The target is a TYRO3-like tyrosine-protein kinase receptor from Clupeocephala, possibly a single domain of it: MEVSLCILLFLLHFNEGIHGVRFTKNPSNQTVTQGNMVRLGCAFEGLSEPEIIWMKDGEKLFSTDQMYITLDPHHWETFHSVKSVQQQDAGKYWCEVEYHGTIISSEPAWITVEGMSLKPKVH

The starting binder is an antibody Fv: VH: EVQLVQSGAEVKKPGASVKVSCKASGYTFTDYNMHWVRQAPGQGLEWMGRIYPGSGNTNYAQKFQGRVTMTRDTSISTAYMELSRLRSDDTAVYYCARSPLKYWGQGTLVTVSS VL: QSVLTQPPSVSEAPRQRVTISCSGSSSLIEDGDVHWYQQLPGKAPKLLIYYDKRRAAGVSDRFSGSKSGTSASLAISGLQSEDEADYYCAAKDSNLDVWVFGGGTKLTVL

Predicted complex (target, then binder):
């Protein structure tokens, strides 16, 4: 009885966290040669038109990409792109959504920037 | 618990330099920007610049470009702000603050007088 | 030379509502993010509102933020004597990696 109730309460708590609202896609670590493009992605489920923001080093980024609805109107994807990565673009990146006064964060990813491309670029 | 503890008050003469320290604890020091903000007596808050301790990258307010240097020592989780060629109007309380300017140090009074 | 402009002072009676305005360029307000700070005498600033309307943890729901065009507002309802403080807006420029503070507003609760 008490074990079954604890399991039920535990499952309800996990289900609210899993099924209610959550990130379904997190950004991944990337090592990028300076001057090349990098694109990070996040996806979130459980809200219609969530406000997904990108974070870098603890501060909000101004996204260059639009949010995209998936096939589910409660499942949205967004991207952050840097067309020509520079050393200042290295750092820690993640996404956030505010839900009922609580901040839900994606797993973080680190962008590492290595030296200039070894191949000449054509203008 | 995030804490930022700054070095003590300083008295300097015009033309000198000052270096204020900010020791961080309660979080991963290298993961968040550290900002420096000053406040002259009876005046408002003025942003000076920031450093990302993970790489050492900095960005300074144009007003302070050429006079301010922000550094860090990751081995002791400490950020530094150095302001050179001090003038009397540099008298202020200097704060460190962790991004997004949520956690603040206690402030360091720097007095510049002849 | 980005500037955020606030009224130097506002006053209102206890239990009433007050708003504090903050105006600036489109890159600071309209396309940027606005934050609000409370500063009690002799204390470091305390974050109230960030990213226009998000309330910091532990901040009363009497505080709210909004923006329209190039103007942002901090609203304080149910005014109490402990709300007497200096209030600052701040913004990170959407085009530059710089922050700007407003000149501050002294709130008096009459």
């Amino acid at each position: 009885m008490e074990v079954s109730l604890c399991i039920l309460l535990f499952l309800l708590h996990f289900n609210e966290g899993i099924h209610g609202v959550r990130f379904t896609k997190n950004p991944s670590n990337q090592t990028v040669t300076q001057g090349n493009m990098v694109r990070l992605g996040c996806a979130f489920e459980g809200l219609s038109e969530p406000e997904i923001i990108w974070m870098k080093d603890g501060e909000k980024l101004f996204s260059t990409d639009q949010m995209y609805i998936t096939l589910d109107p409660h499942h949205w994807e967004t991207f952050h792109s840097v067309k020509s990565v520079q050393q200042q673009d290295a750092g820690k990146y993640w996404c956030e959504v505010e839900y009922h006064g609580t901040i839900i964060s994606s797993e973080p990813a680190w962008i590492t920037v290595e030296g200039m491309s070894l191949k000449p670029k054509v203008h | 618990e995030v804490q930022l503890v700054q070095s003590g008050a300083e008295v300097k003469k015009p033309g000198a330099s000052v270096k204020v320290s900010c020791k961080a604890s309660g979080y991963t020091f290298t993961d968040y920007n550290m900002h420096w903000v000053r406040q002259a007596p009876g005046q408002g808050l003025e942003w000076m610049g920031r450093i990302y301790p993970g790489s050492g990258n900095t960005n300074y307010a144009q007003k302070f470009q050429g006079r301010v240097t922000m550094t860090r020592d990751t081995s002791i989780s400490t950020a530094y702000m150095e302001l050179s060629r001090l003038r009397s109007d540099d008298t202020a309380v200097y704060y460190c603050a962790r991004s997004p300017l949520k956690y603040w140090g206690q402030g360091t009074l720097v007095t510049v007088s002849s | 030379q980005s500037v955020l402009t606030q009224p130097p002072s506002v006053s209102e009676a206890p239990r009433q509502r007050v708003t504090i305005s903050c105006s600036g360029s489109s890159s600071l307000i309209e396309d940027g993010d606005v934050h609000w700070y409370q500063q009690l005498p002799g204390k470091a600033p305390k974050l109230l509102i960030y990213y226009d309307k998000r309330r910091a943890a532990g901040v009363s729901d009497r505080f709210s933020g909004s923006k329209s065009g190039t103007s942002a507002s901090l609203a304080i309802s149910g005014l109490q004597s402990e709300d007497e403080a200096d209030y600052y807006c701040a913004a990170k420029d959407s085009n530059l990696d710089v922050w700007v503070f407003g000149g501050g507003t002294k709130l008096t609760v009459l």

The site combines a loop carrying Asp57, Gly58, Glu59, Lys60 and Phe62 with strand residues such as Ile53, Lys92, Trp94 and Glu98. The heavy chain meets Asp57 through Glu59 and reaches Gln87 and Lys92. The light chain shares Glu59 and covers Lys60, Phe62 and Glu98.

Binder residues carry the prefix H: (heavy) or L: (light), target residues have none, and numbering runs sequentially along each chain. All structures and binding effects here are computed predictions, not experimental findings. Each candidate is compared with the parent sequence, the best design up to that point.

The modelled interface after H:Asp31Glu/L:Tyr51Leu is plausibly less stable. In the parent sequence, H:Asp31 forms a salt bridge with Lys92, while L:Tyr51 lies against Ile53, Met55 and Lys60 and hydrogen-bonds to the Lys60 backbone. Glutamate lengthens the acid and leucine removes the ring and hydroxyl, but the candidate has no reliable pose to show which matters.

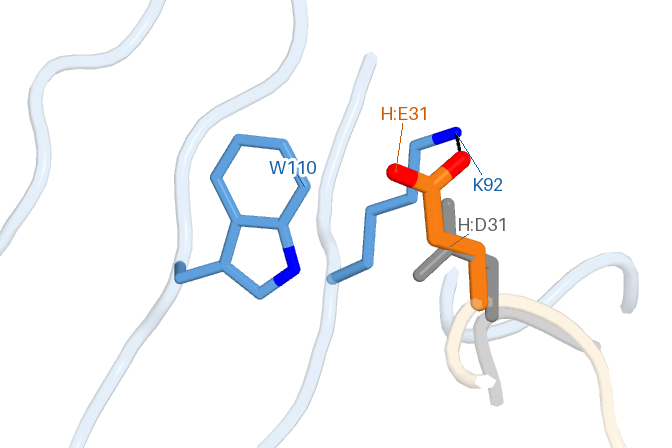
H:Asp31Glu near Lys92 and Trp110, with the old side chain in gray, the new one in orange and target residues in blue. These views use one predicted model apiece and draw its polar contacts as dashes; the text counts only contacts that most of the models share.

The H:Tyr52Trp/L:Asp33Leu variant is predicted to bind far more weakly than the parent sequence. H:Tyr52 in CDR-H2 rests on Asp57 and Gly91 and hydrogen-bonds to Asp57. L:Asp33 in CDR-L1 pairs with Lys60 and touches Phe62. The mutations enlarge one side chain and strip the charge from the other, and no dependable complex emerges.

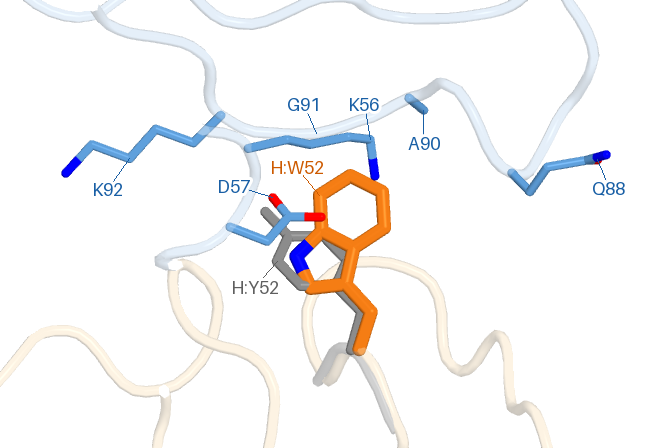
H:Tyr52Trp laid onto the parent pose, with Asp57, Gly91 and neighbors.

Next comes H:Ser99Ala/L:Ser94Ala. Predicted verdict: a gain. In CDR-H3, H:Ala99 gives up serine's hydrogen bond to the Asp57 backbone but stays against Gly58 and Glu59. In CDR-L3, L:Ala94 keeps the contact with Phe62. A hydroxyl costs energy to remove from water, so a plain methyl may suit these spots better, although neither mutation can be credited alone. Both enter the parent sequence.

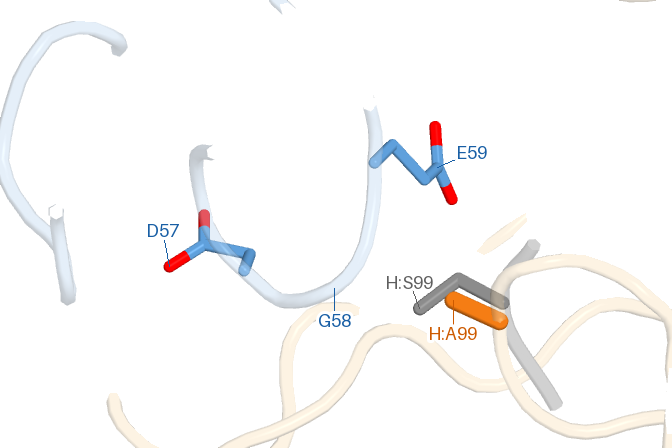
H:Ser99Ala beside Asp57, Gly58 and Glu59.

With H:Tyr32Leu, the modelled interface is plausibly more stable. The tyrosine in CDR-H1 lies against Gly58, whereas leucine reaches Trp94. An indole ring offers a broad nonpolar surface that glycine lacks, which may explain the benefit. The mutation is carried forward.

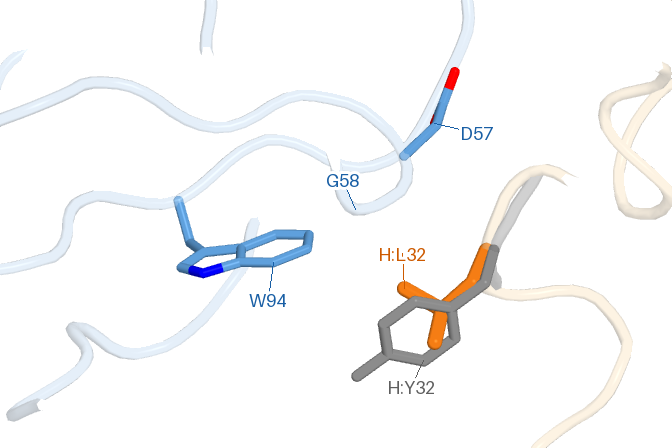
H:Tyr32Leu with Asp57, Gly58 and Trp94.

The L:Tyr51Phe variant is expected to bind more weakly than the parent sequence. At this stage the CDR-L2 tyrosine touches Ile53 and Lys60, and phenylalanine does the same, so the contacts do not explain the loss. Only the hydroxyl differs, which suggests it is useful even though its starting hydrogen bond is absent from this parent's model.

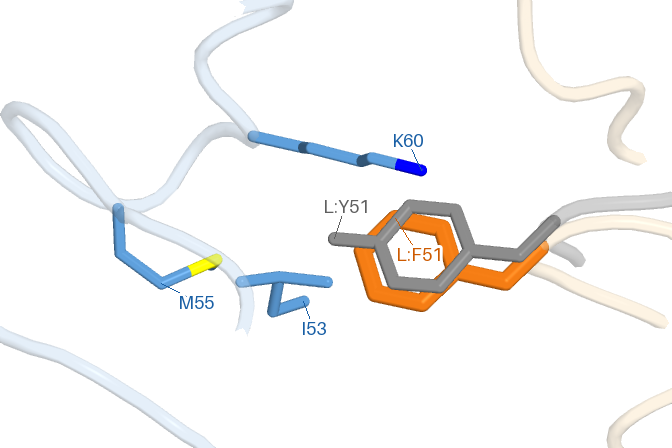
L:Tyr51Phe with Ile53, Met55 and Lys60.

For L:Ala94Asp, the predicted verdict is a loss. Both residues touch Phe62, but aspartate brings a charge against a nonpolar ring and gains no salt bridge. The likely cost is shedding water without compensation.

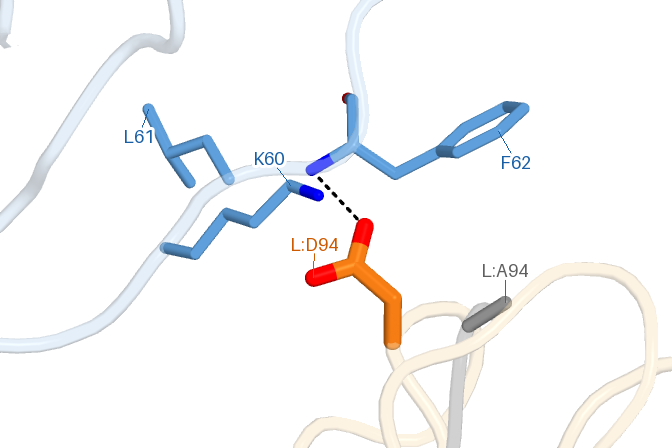
L:Ala94Asp near Lys60, Leu61 and Phe62.

The modelled interface after L:Asp33Leu/L:Arg54Phe is plausibly much less stable. In the parent sequence, L:Asp33 pairs with Lys60, and L:Arg54 in CDR-L2 pairs with Glu51 and Glu98. Hydrophobic replacements can make none of these salt bridges, and the model finds no convincing placement for the antibody.

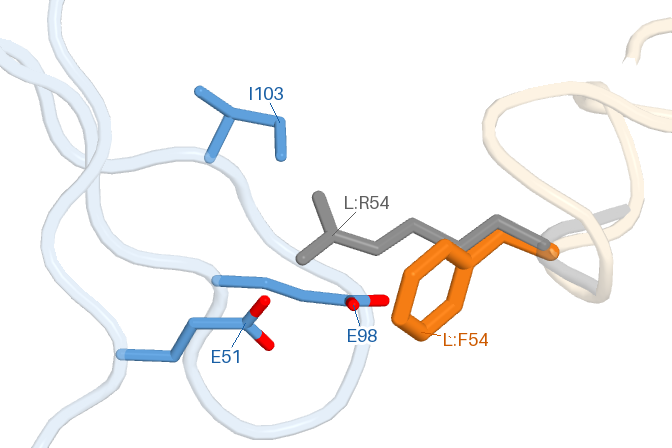
L:Arg54Phe superimposed on the parent pose, with Glu51, Glu98 and Ile103.

The H:Ser55Asn variant is predicted to bind more strongly than the parent sequence. This CDR-H2 serine has no consistent target contact, and asparagine only grazes Ala90 and Gly91. Meanwhile, L:Tyr51 loses Ile53 and L:Arg54 loses its salt bridge with Glu51. These contacts leave the gain unexplained, but the mutation joins the parent sequence.

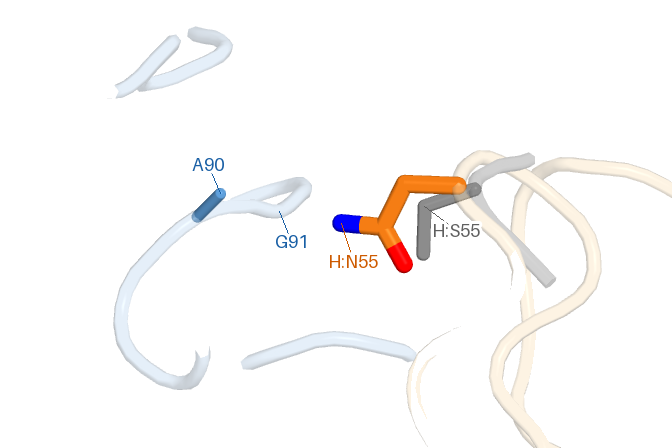
H:Ser55Asn beside Ala90 and Gly91.

The next candidate is H:Ala99Asn/L:Asp33Gln. Predicted verdict: a large loss. H:Asn99 keeps alanine's contacts and adds a hydrogen bond to the Gly58 backbone. L:Gln33 hydrogen-bonds to the Lys60 backbone but loses the salt bridge and the Phe62 contact. The pose also shifts. Either mutation could be responsible, and the new hydrogen bonds do not make up the difference.

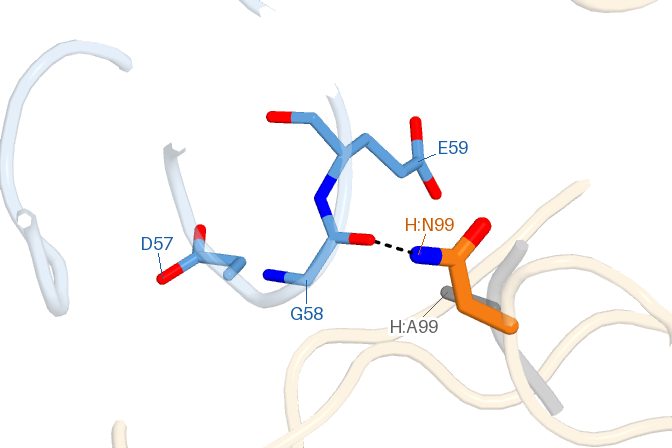
H:Ala99Asn with Asp57, Gly58 and Glu59.

After L:Asp33Leu alone, the modelled interface is plausibly far less stable. Leucine still touches Lys60, but the salt bridge and the Phe62 contact disappear, and L:Tyr51 comes away from Lys60 too. The aspartate's charge probably helps hold that lysine against the light chain. This mutation could by itself account for both earlier losses that include it, so those say little about their other mutations.

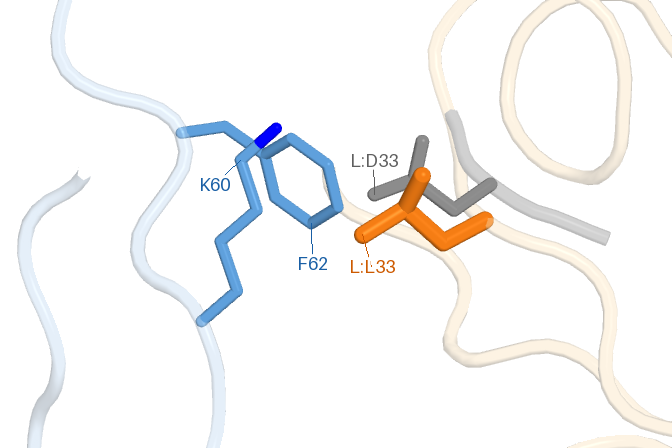
L:Asp33Leu with Lys60 and Phe62.

The H:Asp31Thr/L:Tyr51Phe variant is expected to bind much more weakly than the parent sequence. Threonine cannot replace the salt bridge to Lys92, and phenylalanine removes the hydroxyl from the ring resting on Lys60. No trustworthy pose is obtained. L:Tyr51Phe alone gives a smaller loss in an earlier parent, which suggests, without proving it, that H:Asp31 contributes too.

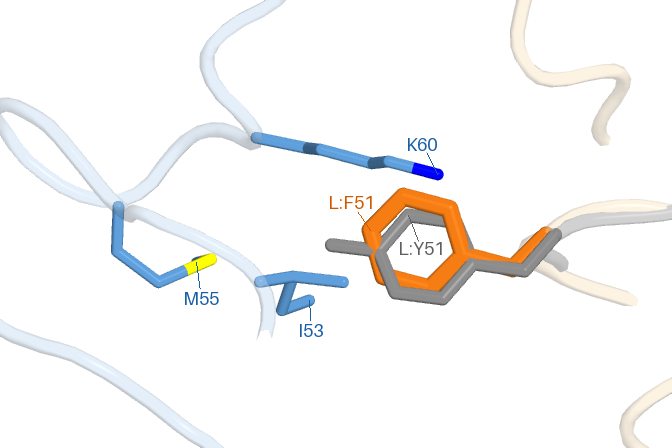
L:Tyr51Phe overlaid on the parent pose, with Ile53, Met55 and Lys60.

For H:Tyr52Arg, the predicted verdict is a large loss. The tyrosine now simply rests on Asp57 and Gly91. Arginine forms a salt bridge with Asp57 but also comes close to the like-charged Lys56. Elsewhere, L:Tyr51 regains Met55 and its backbone hydrogen bond to Lys60, and L:Arg54 regains Ile103. However, H:Asn33 no longer presses on Glu59, H:Asn57 loses its hydrogen bond to the Gln87 backbone, and L:Asp33 leaves Phe62. Repulsion and these disruptions probably outweigh the new contacts.

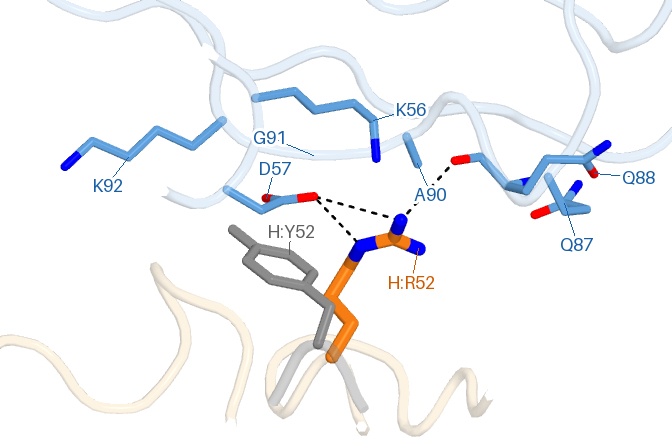
H:Tyr52Arg among Lys56, Asp57, Gly91 and nearby residues.

The modelled interface after H:Tyr52Leu is plausibly about as stable as before. Leucine keeps the contact with Asp57 and trades Gly91 for Trp110, so nonpolar bulk seems able to stand in for the aromatic ring. With no clear gain, the parent sequence keeps tyrosine.

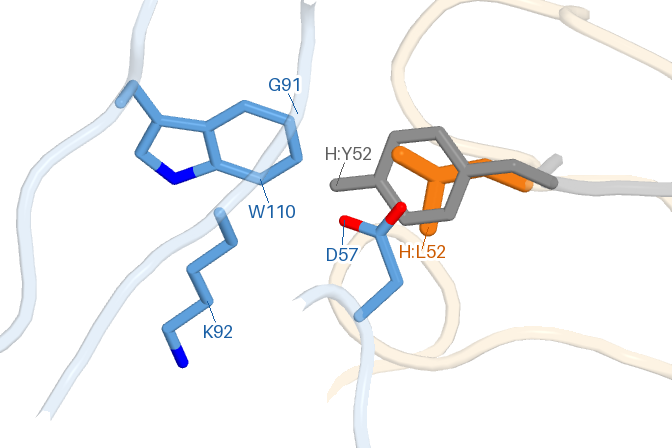
H:Tyr52Leu with Asp57, Gly91, Lys92 and Trp110.

The H:Tyr52Asn variant is predicted to bind more weakly than the parent sequence. Asparagine hydrogen-bonds to Asp57 but loses tyrosine's packing against Asp57 and Gly91. Together with the arginine and leucine results, this suggests that covering this surface matters more than making a polar bond to it.

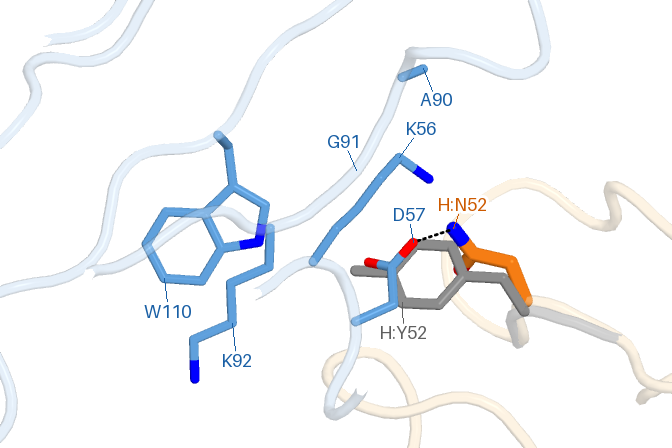
H:Tyr52Asn with Asp57, Gly91 and surrounding residues.

Next is H:Asn55Tyr/L:Arg54Phe. Predicted verdict: a large loss. H:Tyr55 sits more fully on Ala90 and Gly91 than asparagine does and hydrogen-bonds to Thr112. L:Phe54 still touches Glu98 but cannot form arginine's salt bridge, and the pose moves. Either the added bulk or the missing charge could be the cause.

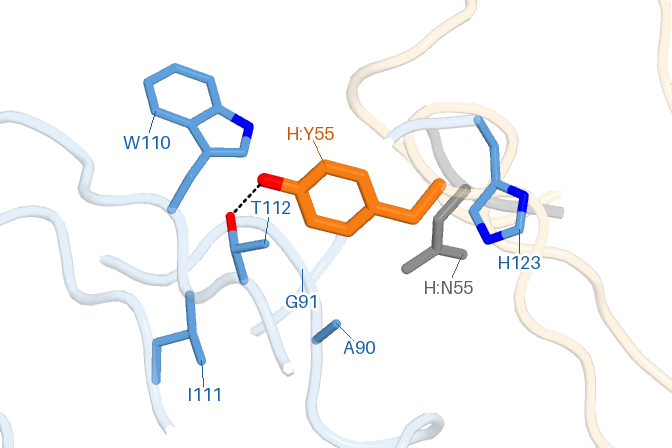
H:Asn55Tyr near Ala90, Gly91, Trp110 and Thr112.

The modelled interface after H:Asn33Asp is plausibly far less stable. H:Asn33 in CDR-H1 makes a backbone-to-backbone hydrogen bond with Asp57, and both touches and hydrogen-bonds to Glu59. Aspartate has nearly the same shape, but it removes a side-chain hydrogen-bond donor and puts a negative charge next to two acids. Repulsion is the likely explanation, though there is no reliable pose to inspect.

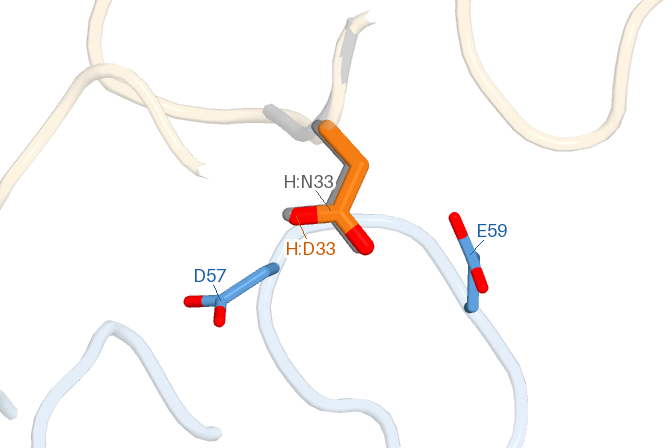
H:Asn33Asp placed on the parent pose, with Asp57 and Glu59.

The best design overall carries H:Tyr32Leu/H:Ser55Asn/H:Ser99Ala/L:Ser94Ala: VH: EVQLVQSGAEVKKPGASVKVSCKASGYTFTDLNMHWVRQAPGQGLEWMGRIYPGNGNTNYAQKFQGRVTMTRDTSISTAYMELSRLRSDDTAVYYCARAPLKYWGQGTLVTVSS VL: QSVLTQPPSVSEAPRQRVTISCSGSSSLIEDGDVHWYQQLPGKAPKLLIYYDKRRAAGVSDRFSGSKSGTSASLAISGLQSEDEADYYCAAKDANLDVWVFGGGTKLTVL

It is predicted to bind far better than the starting antibody, and its interface is modelled with confidence. Neither H:Leu32 nor H:Asn55 holds a steady target contact in this final model, so the reasons for their benefit remain uncertain.

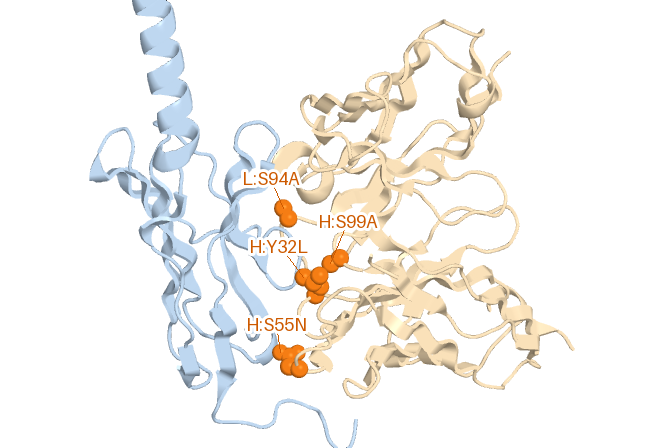
The final complex, with the target in pale blue, the binder in pale orange and the side chains that differ from the start as orange spheres.

For this target, the predictions favor hydrogen-bond donors and positive charge around Glu59. H:Asn33, H:His35 and L:Trp99 hydrogen-bond to it and L:Lys92 supplies a salt bridge, although only H:Asn33 is tested by mutation. They also favor keeping the flanking charge pairs: most clearly L:Asp33 with Lys60, and more tentatively H:Asp31 with Lys92 and L:Arg54 with Glu98.

Among the packing positions, the models prefer tyrosine at L:51, tyrosine or leucine at H:52, leucine at H:32, and the pair of alanines at H:99 and L:94 against Gly58, Glu59 and Phe62. Asparagine is favored over serine at H:55. They disfavor an acid at H:33 or L:94, arginine or asparagine at H:52, and loss of the charge at L:33, even where a replacement brings a new hydrogen bond or salt bridge.